Target, the SET domain of the histone-lysine N-methyltransferase SETD7 from Halocynthia roretzi: ELVYAAPSKIPNAGEGLYAKCDVDQDTVMAFYNGVRLKQDEVENRDWSQNSNTISLTDDIAIDVPEEYVSTDNYCASLGHKVNHSFDPNCRYDIYQHPRFGFIKCVRTIRGVSEGDELTVHYT

Starting antibody Fv: VH: QVELVQSGAEVKKPGESLKISCKGSGYNFNDDLIGWVRQAPGKGLEWMGEIYPARSESEYSPSFQGQVTISADKSISTAYLQWSSLKASDTAMYYCARTSPEIPGAQYWGQGTLVTVSS VL: DIALTQPASVSGSPGQSITISCTGTSSDTRYFNFVSWYQQHPGKAPKLMIYEASLRPSGVSNRFSGSKSGNTASLTISGLQAEDEADYYCSSDAGSKGLLVFGGGTKLTVL

Here is the predicted structure of the unmutated complex.
């Protein structure tokens, strides 16, 4: 896991998203919509619950919440905790998943150090 | 429901100042960018610049840097576009628009403010 | 800055399909993941028809579809109707400091 949520250093912005370690440019840090799960949790649950899961790493999958009937008990996406900057260190991008197609993500546009707040331009 | 309501049409003379407004409602004004778009008569759309109200930070497209001022008053959920000295070439329709991370691009637009600058 | 080139005009007959192109001057295809398309009728504000190259906002007919390949985005309108006659603009976030840039616009005439 490459990121964590904490109070933003940006005034009046609520929570922000932070790097857990140093990462290079062009690293996918988070997905915009989905709940992170461990791969063994995905393997061990009923297969019908996995129709929207996406592998991020060998150990981590993203579970995309179902329709309006599903509650907001799951974190919809860590990517939504990324705050705006006019001098950002990340951008929104598309992750091409072989099975599920294109998924919106947060990707670094330069090297980022441990503890840096991740930011994007909101367009 | 998100709405952007702009101030009314203006008829001005060259050299006069002008400040037009865009009031947002139905969302948290501080969370999203408000941009300003110019459309000269018979011409296309031009993104002039934008403001992030949470930090009162504005950025301008190169053609408009130094030509206008974009500001906001968070207490009344209103963004502004301002000229210190209008020119005839400022005659255009001006729109405000809101962008968000959920639907990037300008999903919500004000109704437009026509500014006419002539002697 | 990146410029977006659109044809000045396109035309089609009712019931046909047409495609409007939007080509960037930069070979950096990352910016074409977030192309948007706007429809503008005379005297009206633009309306967002497509975002993120291919997604439709709620309330936009599925006759409108978007796609991209390389540094070119395309808007396709199927089953043309008279009300589709309008100006169409593409946009990208490839402007200076991530600001939006619009294409020059395309006038669609329905014959």
């Amino acid at each position: 896991e490459l990121v964590y949520a904490a109070p933003s250093k940006i005034p009046n912005a609520g929570e922000g998203l932070y790097a857990k370690c140093d990462v290079d440019q062009d690293t996918v840090m988070a997905f915009y919509n989905g709940v992170r799960l461990k791969q063994d949790e995905v393997e061990n649950r009923d297969w019908s619950q996995n129709s929207n899961t996406i592998s991020l790493t060998d150990d981590i999958a993203i579970d995309v919440p179902e329709e309006y009937v599903s509650t907001d008990n799951y974190c919809a996406s860590l990517g939504h905790k990324v705050n705006h900057s006019f001098d950002p260190n990340c951008r929104y991008d598309i992750y091409q998943h072989p099975r599920f197609g294109f998924i919106k993500c947060v990707r670094t546009i330069r090297g980022v150090s441990e503890g840096d707040e991740l930011t994007v331009h909101y367009t | 429901q998100v709405e952007l309501v702009q101030s009314g049409a203006e008829v001005k003379k060259p050299g006069e100042s002008l400040k037009i407004s865009c009031k947002g409602s139905g969302y948290n004004f501080n969370d999203d960018l408000i941009g300003w778009v110019r459309q000269a008569p018979g011409k296309g759309l031009e993104w002039m610049g934008e403001i992030y109200p949470a930090r009162s930070e504005s950025e301008y497209s190169p053609s408009f840097q130094g030509q206008v001022t974009i500001s906001a008053d968070k207490s009344i959920s209103t963004a502004y576009l301002q000229w210190s000295s209008l020119k005839a070439s400022d005659t255009a329709m001006y729109y405000c628009a809101r962008t968000s991370p959920e639907i990037p691009g300008a999903q919500y637009w004000g109704q437009g403010t026509l500014v006419t600058v002539s002697s | 800055d990146i410029a977006l080139t659109q044809p000045a005009s396109v035309s089609g007959s009712p019931g046909q399909s047409i495609t409007i192109s939007c080509t960037g001057t930069s070979s950096d295809t990352r910016y074409f993941n977030f192309v948007s398309w706007y429809q503008q009728h005379p005297g009206k504000a633009p309306k967002l028809m497509i975002y993120e190259a291919s997604l439709r906002p709620s309330g936009v007919s599925n006759r409108f579809s978007g796609s991209k390949s390389g540094n070119t985005a395309s808007l396709t309108i199927s089953g043309l109707q008279a009300e589709d006659e309008a100006d169409y603009y593409c946009s990208s976030d490839a402007g200076s400091k991530g600001l939006l840039v619009f294409g020059g616009g395309t006038k669609l005439t329905v014959l």

The starting site centred on a group of target loop residues: His84, Phe86 and the C-terminal His121, Tyr122 and Thr123. VH Leu33 and CDR-H2 covered His84 and Phe86, while CDR-L3 met Thr123. Nearby, CDR-L1 lay along Arg91 to Ile94, VH Pro101 in CDR-H3 rested on Tyr92 and Tyr122, and VL Glu52 formed a salt bridge with Lys104.

Binder residues are marked VH or VL, and unmarked residues belong to the target. Numbering is sequential along each chain. All structures and effects here are computational, with each verdict drawn from a predicted interface and none from an assay. Each mutant was built on and compared with the incumbent, the best design up to that point.

## VH E59W + E102F

VH Glu59 in CDR-H2 lay against Phe86, and VH Glu102 in CDR-H3 only grazed Tyr32 and Lys104. The mutant was a poorer predicted binder. It could not be placed reliably on the target, so contacts offered no explanation. Either large aromatic side chain may have been hard to accommodate.

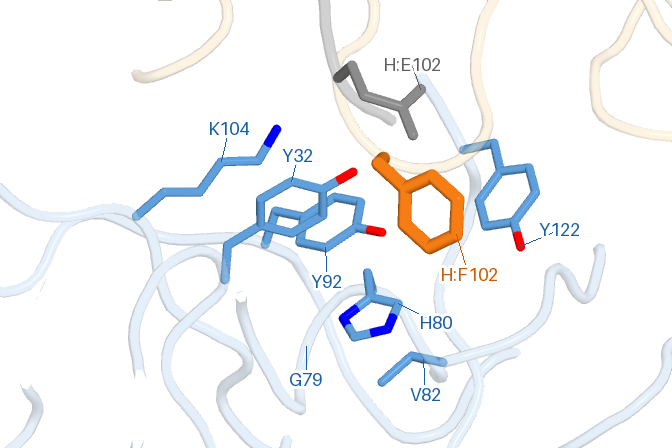
VH E102F laid onto the earlier pose, with the old side chain gray, the new one orange and target residues, including Tyr32, Tyr92, Lys104 and Tyr122, blue. Only one of the repeated predictions is pictured each time, with dashes for its possible hydrogen bonds; the discussion ignores those that don't recur across predictions.

## VH E59W + E102M

Tryptophan again replaced the glutamate beside Phe86, this time with a flexible methionine replacing the one near Tyr32 and Lys104. This pair was also expected to hurt, and again no dependable pose emerged. The shared tryptophan was a plausible cause, but both mutants also kept a long side chain at VH 102.

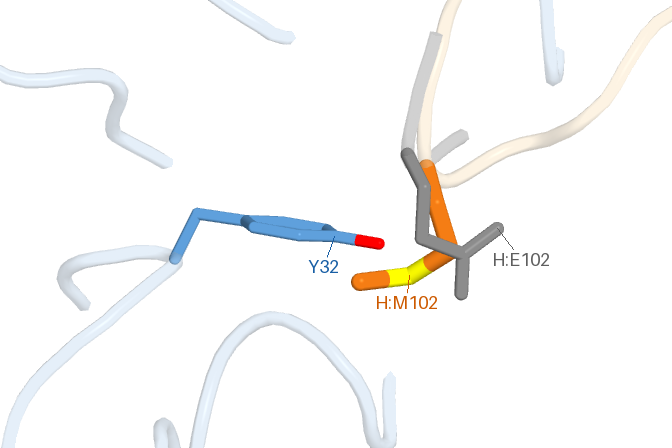
VH E102M laid onto the earlier pose, with target Tyr32.

## VH P104E

VH Pro104 in CDR-H3 made only glancing contact with Lys104 and Thr123. Glutamate there left predicted binding about the same. It reached Tyr92 and formed a salt bridge with Lys104, but the cost of stripping water from the charges, or of loosening the loop, may have cancelled the gain.

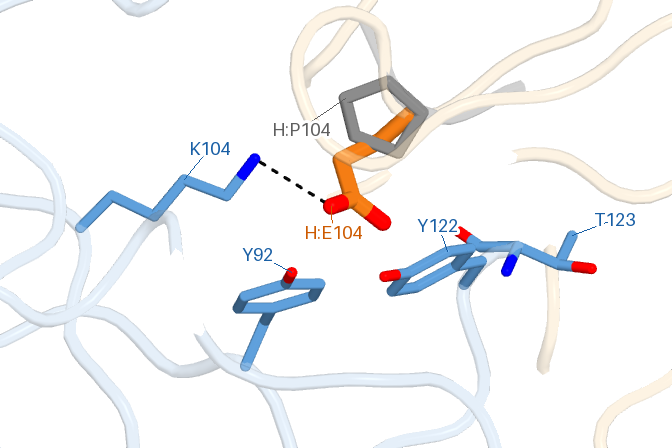
VH P104E with target Tyr92, Lys104, Tyr122 and Thr123.

## VH E102A

This substitution cut VH Glu102, with its marginal contacts to Tyr32 and Lys104, back to a methyl group. The result was a far better predicted binder and became the incumbent.

The pose shifted. VH Ala102 sat against Trp47 and Thr53, and its backbone hydrogen bonded to Gln39 and to the Thr53 backbone. VH Val2 and VH Arg98 also reached Trp47, and VH Asp31 bonded to Ser51. In exchange, VH Pro101 lost its bond to Lys104, and VL Asn33 left Asp93 and Ile94. A small, uncharged side chain probably let CDR-H3 approach closely enough to pair with the target strand.

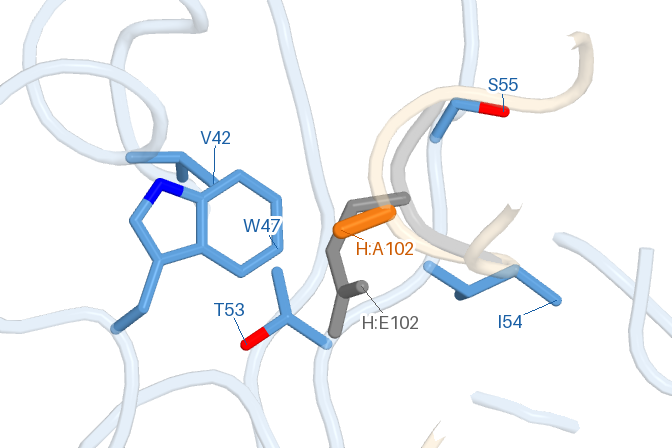
VH E102A, the old binder laid onto the new pose, with target Val42, Trp47, Thr53, Ile54 and Ser55.

## VL R30Y + G98L

In the incumbent, VL Arg30 in CDR-L1 formed a salt bridge with Asp26, and the backbone of VL Gly98 in CDR-L3 bonded to His121. The predicted effect was neutral. VL Tyr30 lay against Arg91 and bonded to the Tyr92 backbone, while VL Leu98 touched Pro88 and His121. The new contacts apparently just repaid the polar ones given up.

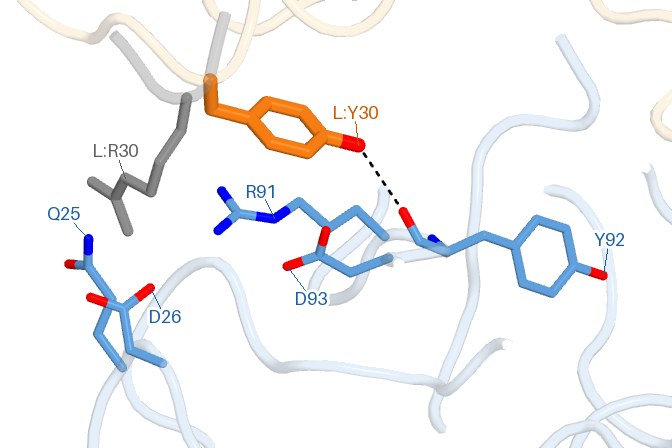
VL R30Y with target Gln25, Asp26, Arg91, Tyr92 and Asp93.

## VL S58T

VL Ser58 in CDR-L2 touched the helical residues Asp40 and Glu43, bonding to the latter through its backbone. Threonine made no appreciable difference to predicted binding. It kept the Asp40 contact and the backbone bond and added a side-chain bond to Glu43, which may have been worth little in competition with water.

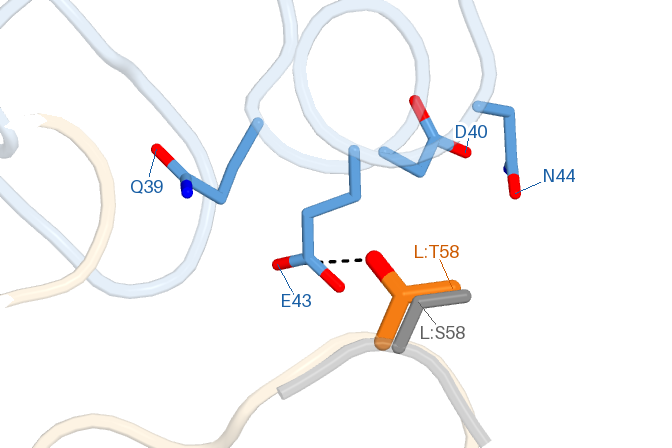
VL S58T with target Gln39, Asp40, Glu43 and Asn44.

## VH Y27W + I103E

VH Tyr27 in CDR-H1 and VH Ile103 in CDR-H3 both rested on Trp47, and the isoleucine also touched Glu43. Changing them was expected to hurt badly. Neither new residue held a stable contact, and VH Val2, VH Arg98 and VH Ser100 all lost Trp47. An acid near Glu43 may have been repelled, or the larger ring may have disturbed the packing around Trp47. The pair did not separate these possibilities.

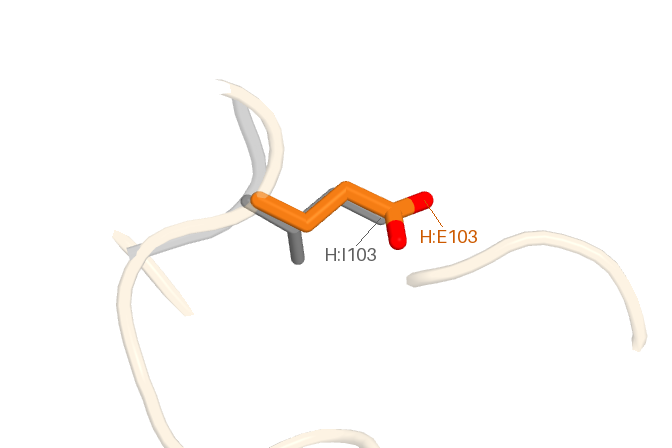
VH I103E, the old binder laid onto the new pose, with no target residue near enough to draw.

## VH E50F + VL R56K

VH Glu50 in CDR-H2 contacted Phe86 and hydrogen bonded to His121, while VL Arg56 in CDR-L2 brushed Glu43. Together the substitutions gave a poorer predicted binder. VH Phe50 still met Phe86 but could not supply the hydrogen bond, VL Lys56 had no lasting contact, and VH Ser100 slipped off Trp47. Losing the His121 bond was a likely cause, though it was not tested alone.

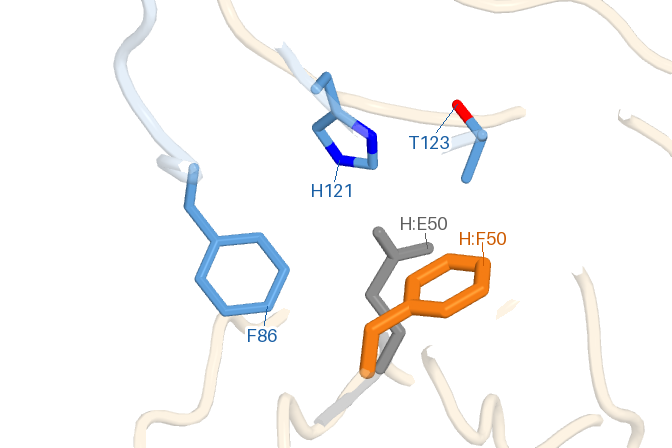
VH E50F with target Phe86, His121 and Thr123.

## VH P101I + VL Y31W

VH Pro101 paired with the Ser55 backbone and touched Tyr92, Tyr122 and Thr123. VL Tyr31 in CDR-L1 had no consistent partner. This mutant was a better predicted binder, and both substitutions were carried forward.

VH Ile101 kept Ser55, Tyr92 and Tyr122, and traded Thr123 for Tyr32, Thr53 and Ile54. Elsewhere, VH Asp31 settled against Ser51, while VH Tyr52 lost Phe86 and VH Ser100 lost Trp47. VL Trp31 found no stable partner, so fuller packing at VH 101 was the likelier explanation, although an indirect effect of the tryptophan remained possible.

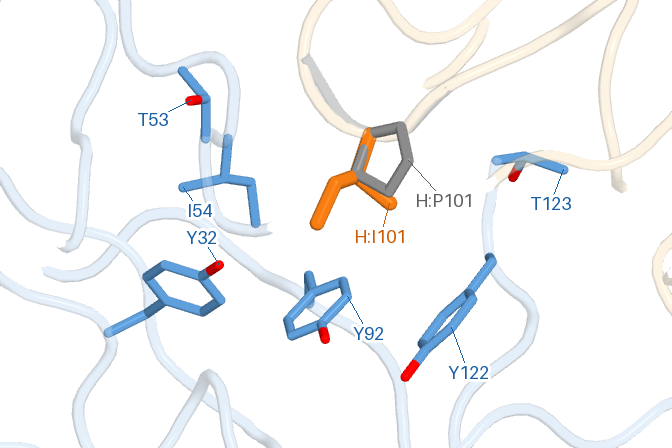
VH P101I with target Tyr32, Thr53, Ile54, Tyr92, Tyr122 and Thr123.

## VH L33H + VL P57N

VH Leu33 in CDR-H1 sat among His84, Phe86, Tyr122 and Thr123, whereas VL Pro57 in CDR-L2 scarcely reached Glu43. A far poorer predicted binder resulted. VH His33 kept the ring contacts and even bonded to the Tyr122 backbone, and VL Asn57 stayed peripheral. Other contacts formed too, but VH Asn28 lost Ser48 and Ser51, and VH Asp31 eased away from Ser51. The contacts did not explain so large a drop; a polar ring may have suited this aromatic patch less well than leucine.

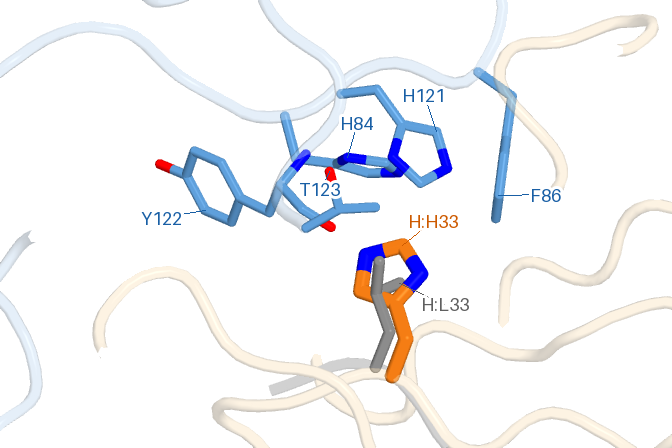
VH L33H with target His84, Phe86, His121, Tyr122 and Thr123.

## VH G26P + R98K

VH Gly26 in CDR-H1 skimmed Trp47, and VH Arg98 at the base of CDR-H3 lay against it. Predicted binding was essentially unchanged. VH Pro26 had no regular contact, VH Lys98 only grazed Trp47, and CDR-H1 lost hydrogen bonds to Ser51. Gains elsewhere, including a bond from VH Asp32 to Trp47 and the return of VH Tyr52 to Phe86, may have compensated.

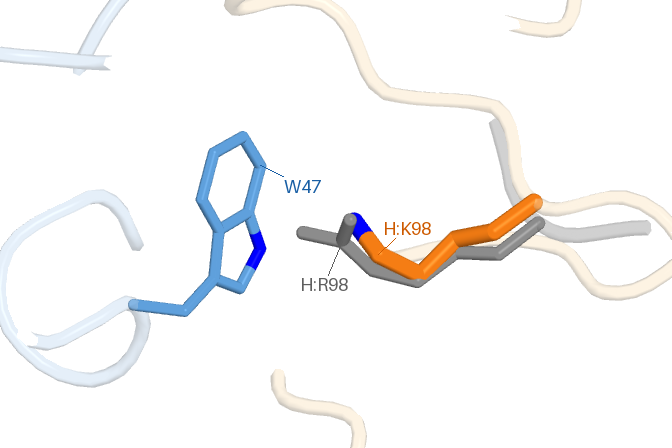
VH R98K with target Trp47.

## VL K97R + G98F

In CDR-L3, VL Lys97 lightly touched Phe86 and His121, and the VL Gly98 backbone bonded to His121. The pair was expected neither to help nor to hurt. VL Arg97 formed a salt bridge with Asp87, and VL Phe98 covered Pro88, Ile109 and His121 without the backbone bond. As with leucine at VL 98, added bulk seemed to exchange one interaction for another.

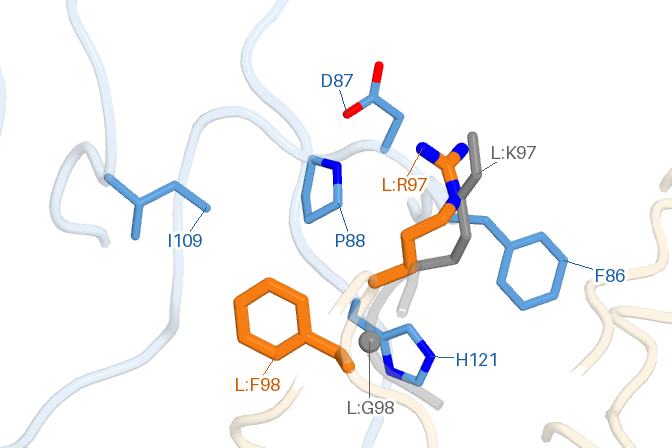
VL K97R + G98F with target Phe86, Asp87, Pro88, Ile109 and His121.

## VH E57R + VL F34M

VH Glu57 in CDR-H2 flanked Phe86, and VL Phe34 in CDR-L1 rested on Arg91. The mutant was a much poorer predicted binder, with no trustworthy pose from which to read contacts. Reversing a charge near VH Arg55 could have unsettled CDR-H2, and methionine removed an aromatic face well suited to an arginine partner. Either might have been responsible.

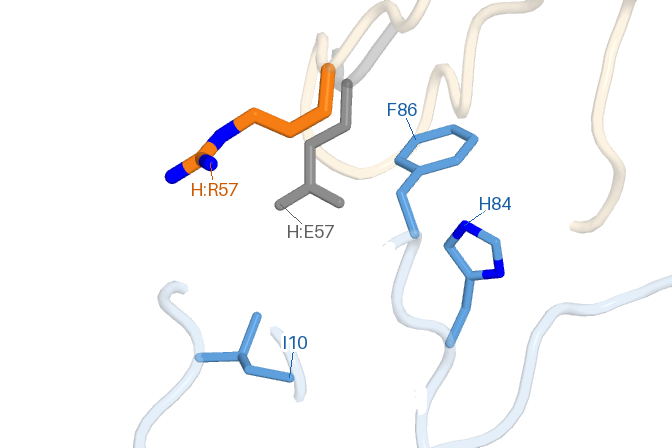
VH E57R with target Ile10, His84 and Phe86.

## VH D32Y + I101K

VH Asp32 in CDR-H1 had no persistent contact. VH Ile101 lay among the target's Tyr32, Thr53, Ile54, Tyr92 and Tyr122 and paired with the Ser55 backbone. These substitutions were expected to help, and the mutant became the incumbent.

VH Tyr32 leaned on Trp47 and bonded to the backbone of Asn50 and Ser51. VH Lys101 retained Ile54, Tyr92 and the Ser55 pairing while also bonding to the Ser51 backbone. VH Ser100 regained Trp47, though VH Asn28 lost its bond to Ser51. Both new side chains combine a nonpolar body with a hydrogen-bonding tip, which probably suited a surface where hydrophobic residues border accessible backbone. Their separate shares were unknown.

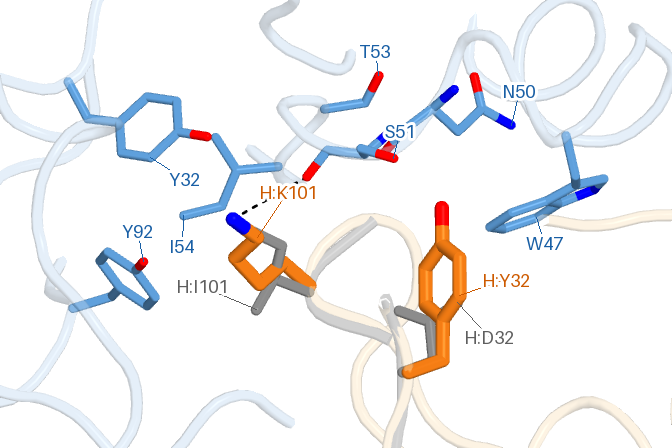
VH D32Y + I101K with target Tyr32, Trp47, Asn50, Ser51, Thr53, Ile54 and Tyr92.

## VH Y27F + E59D

VH Tyr27 now only brushed Trp47, while VH Glu59 still lay against Phe86. The prediction came out level with the incumbent. Both replacements preserved those contacts, suggesting that neither the hydroxyl nor the longer acid was essential. Hydrogen bonds from VH Tyr32 to Ser51 and from VL Gly98 to His121 disappeared without evident cost.

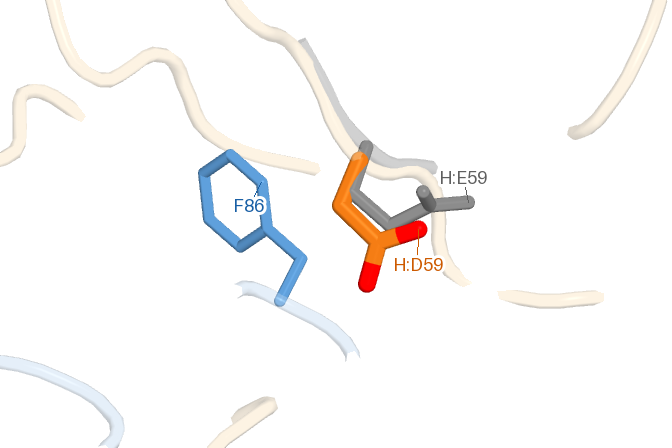
VH E59D with target Phe86.

## VH D31E + VL L55M

VH Asp31 in CDR-H1 hydrogen bonded to Ser51, and VL Leu55 in CDR-L2 sat against Thr57. Though conservative, the changes made a poorer predicted binder. VH Glu31 lost the bond and merely skimmed Tyr122, and VL Met55 hardly reached Thr57. CDR-H3 gained some packing, but VH Val2 and VH Tyr32 came off Trp47, and VH Asn28 left Ser48. The longer acid may have displaced CDR-H1, with the looser Thr57 contact possibly adding to the loss.

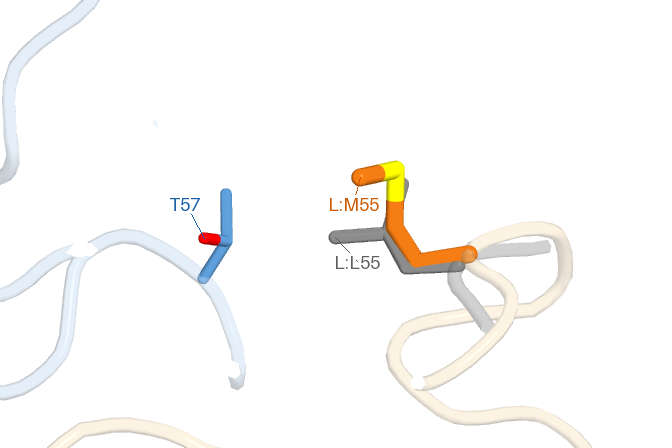
VL L55M, the old binder laid onto the new pose, with target Thr57.

## Final design

The best design was the VH D32Y + I101K mutant, a far better predicted binder than the start, with a confidently modelled interface. Relative to the start it carried VH D32Y + P101K + E102A and VL Y31W.

Final sequence: VH: QVELVQSGAEVKKPGESLKISCKGSGYNFNDYLIGWVRQAPGKGLEWMGEIYPARSESEYSPSFQGQVTISADKSISTAYLQWSSLKASDTAMYYCARTSKAIPGAQYWGQGTLVTVSS VL: DIALTQPASVSGSPGQSITISCTGTSSDTRWFNFVSWYQQHPGKAPKLMIYEASLRPSGVSNRFSGSKSGNTASLTISGLQAEDEADYYCSSDAGSKGLLVFGGGTKLTVL

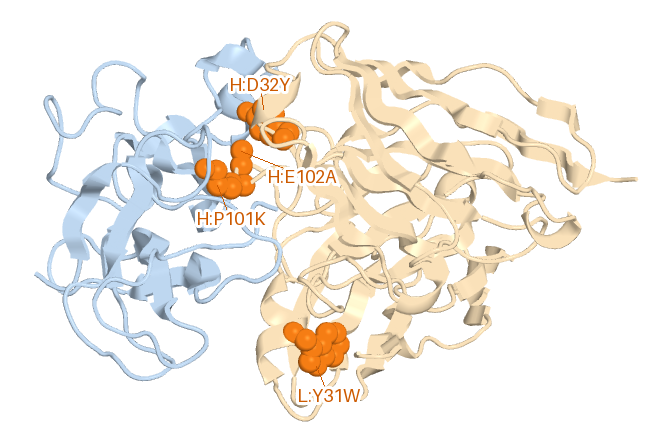
The whole final complex, with the target pale blue, the binder pale orange and side chains that differ from the start as orange spheres.

## What the target wants

The predictions favored a CDR-H3 whose backbone paired with the Thr53 to Ser55 strand. Alanine at VH 102 gave the only large gain, and the only one traced to a single substitution. At VH 101, the improved mutants carried isoleucine or lysine, both able to reach Ile54 and Tyr92. Around Trp47 and Ser51, the preferred arrangement included tyrosine at VH 32, a short acid at VH 31 and a hydrophobic residue at VH 103. On the patch formed by His84, Phe86, His121 and Tyr122, it kept an aliphatic VH Leu33, a hydrogen-bonding VH Glu50 and acids at VH 57 and VH 59, with VL Phe34 against nearby Arg91.

The predictions disfavored mutants with an acid at VH 103, histidine at VH 33, arginine at VH 57, a longer acid at VH 31 or large aromatics at VH 50 or VH 59, although each came with a second substitution that may share the blame. Extra salt bridges, an added hydrogen bond to Glu43 and more bulk in CDR-L3 brought no net predicted gain. Close fit of the VH loops against the strand, Trp47 and the Phe86 patch appeared to matter most.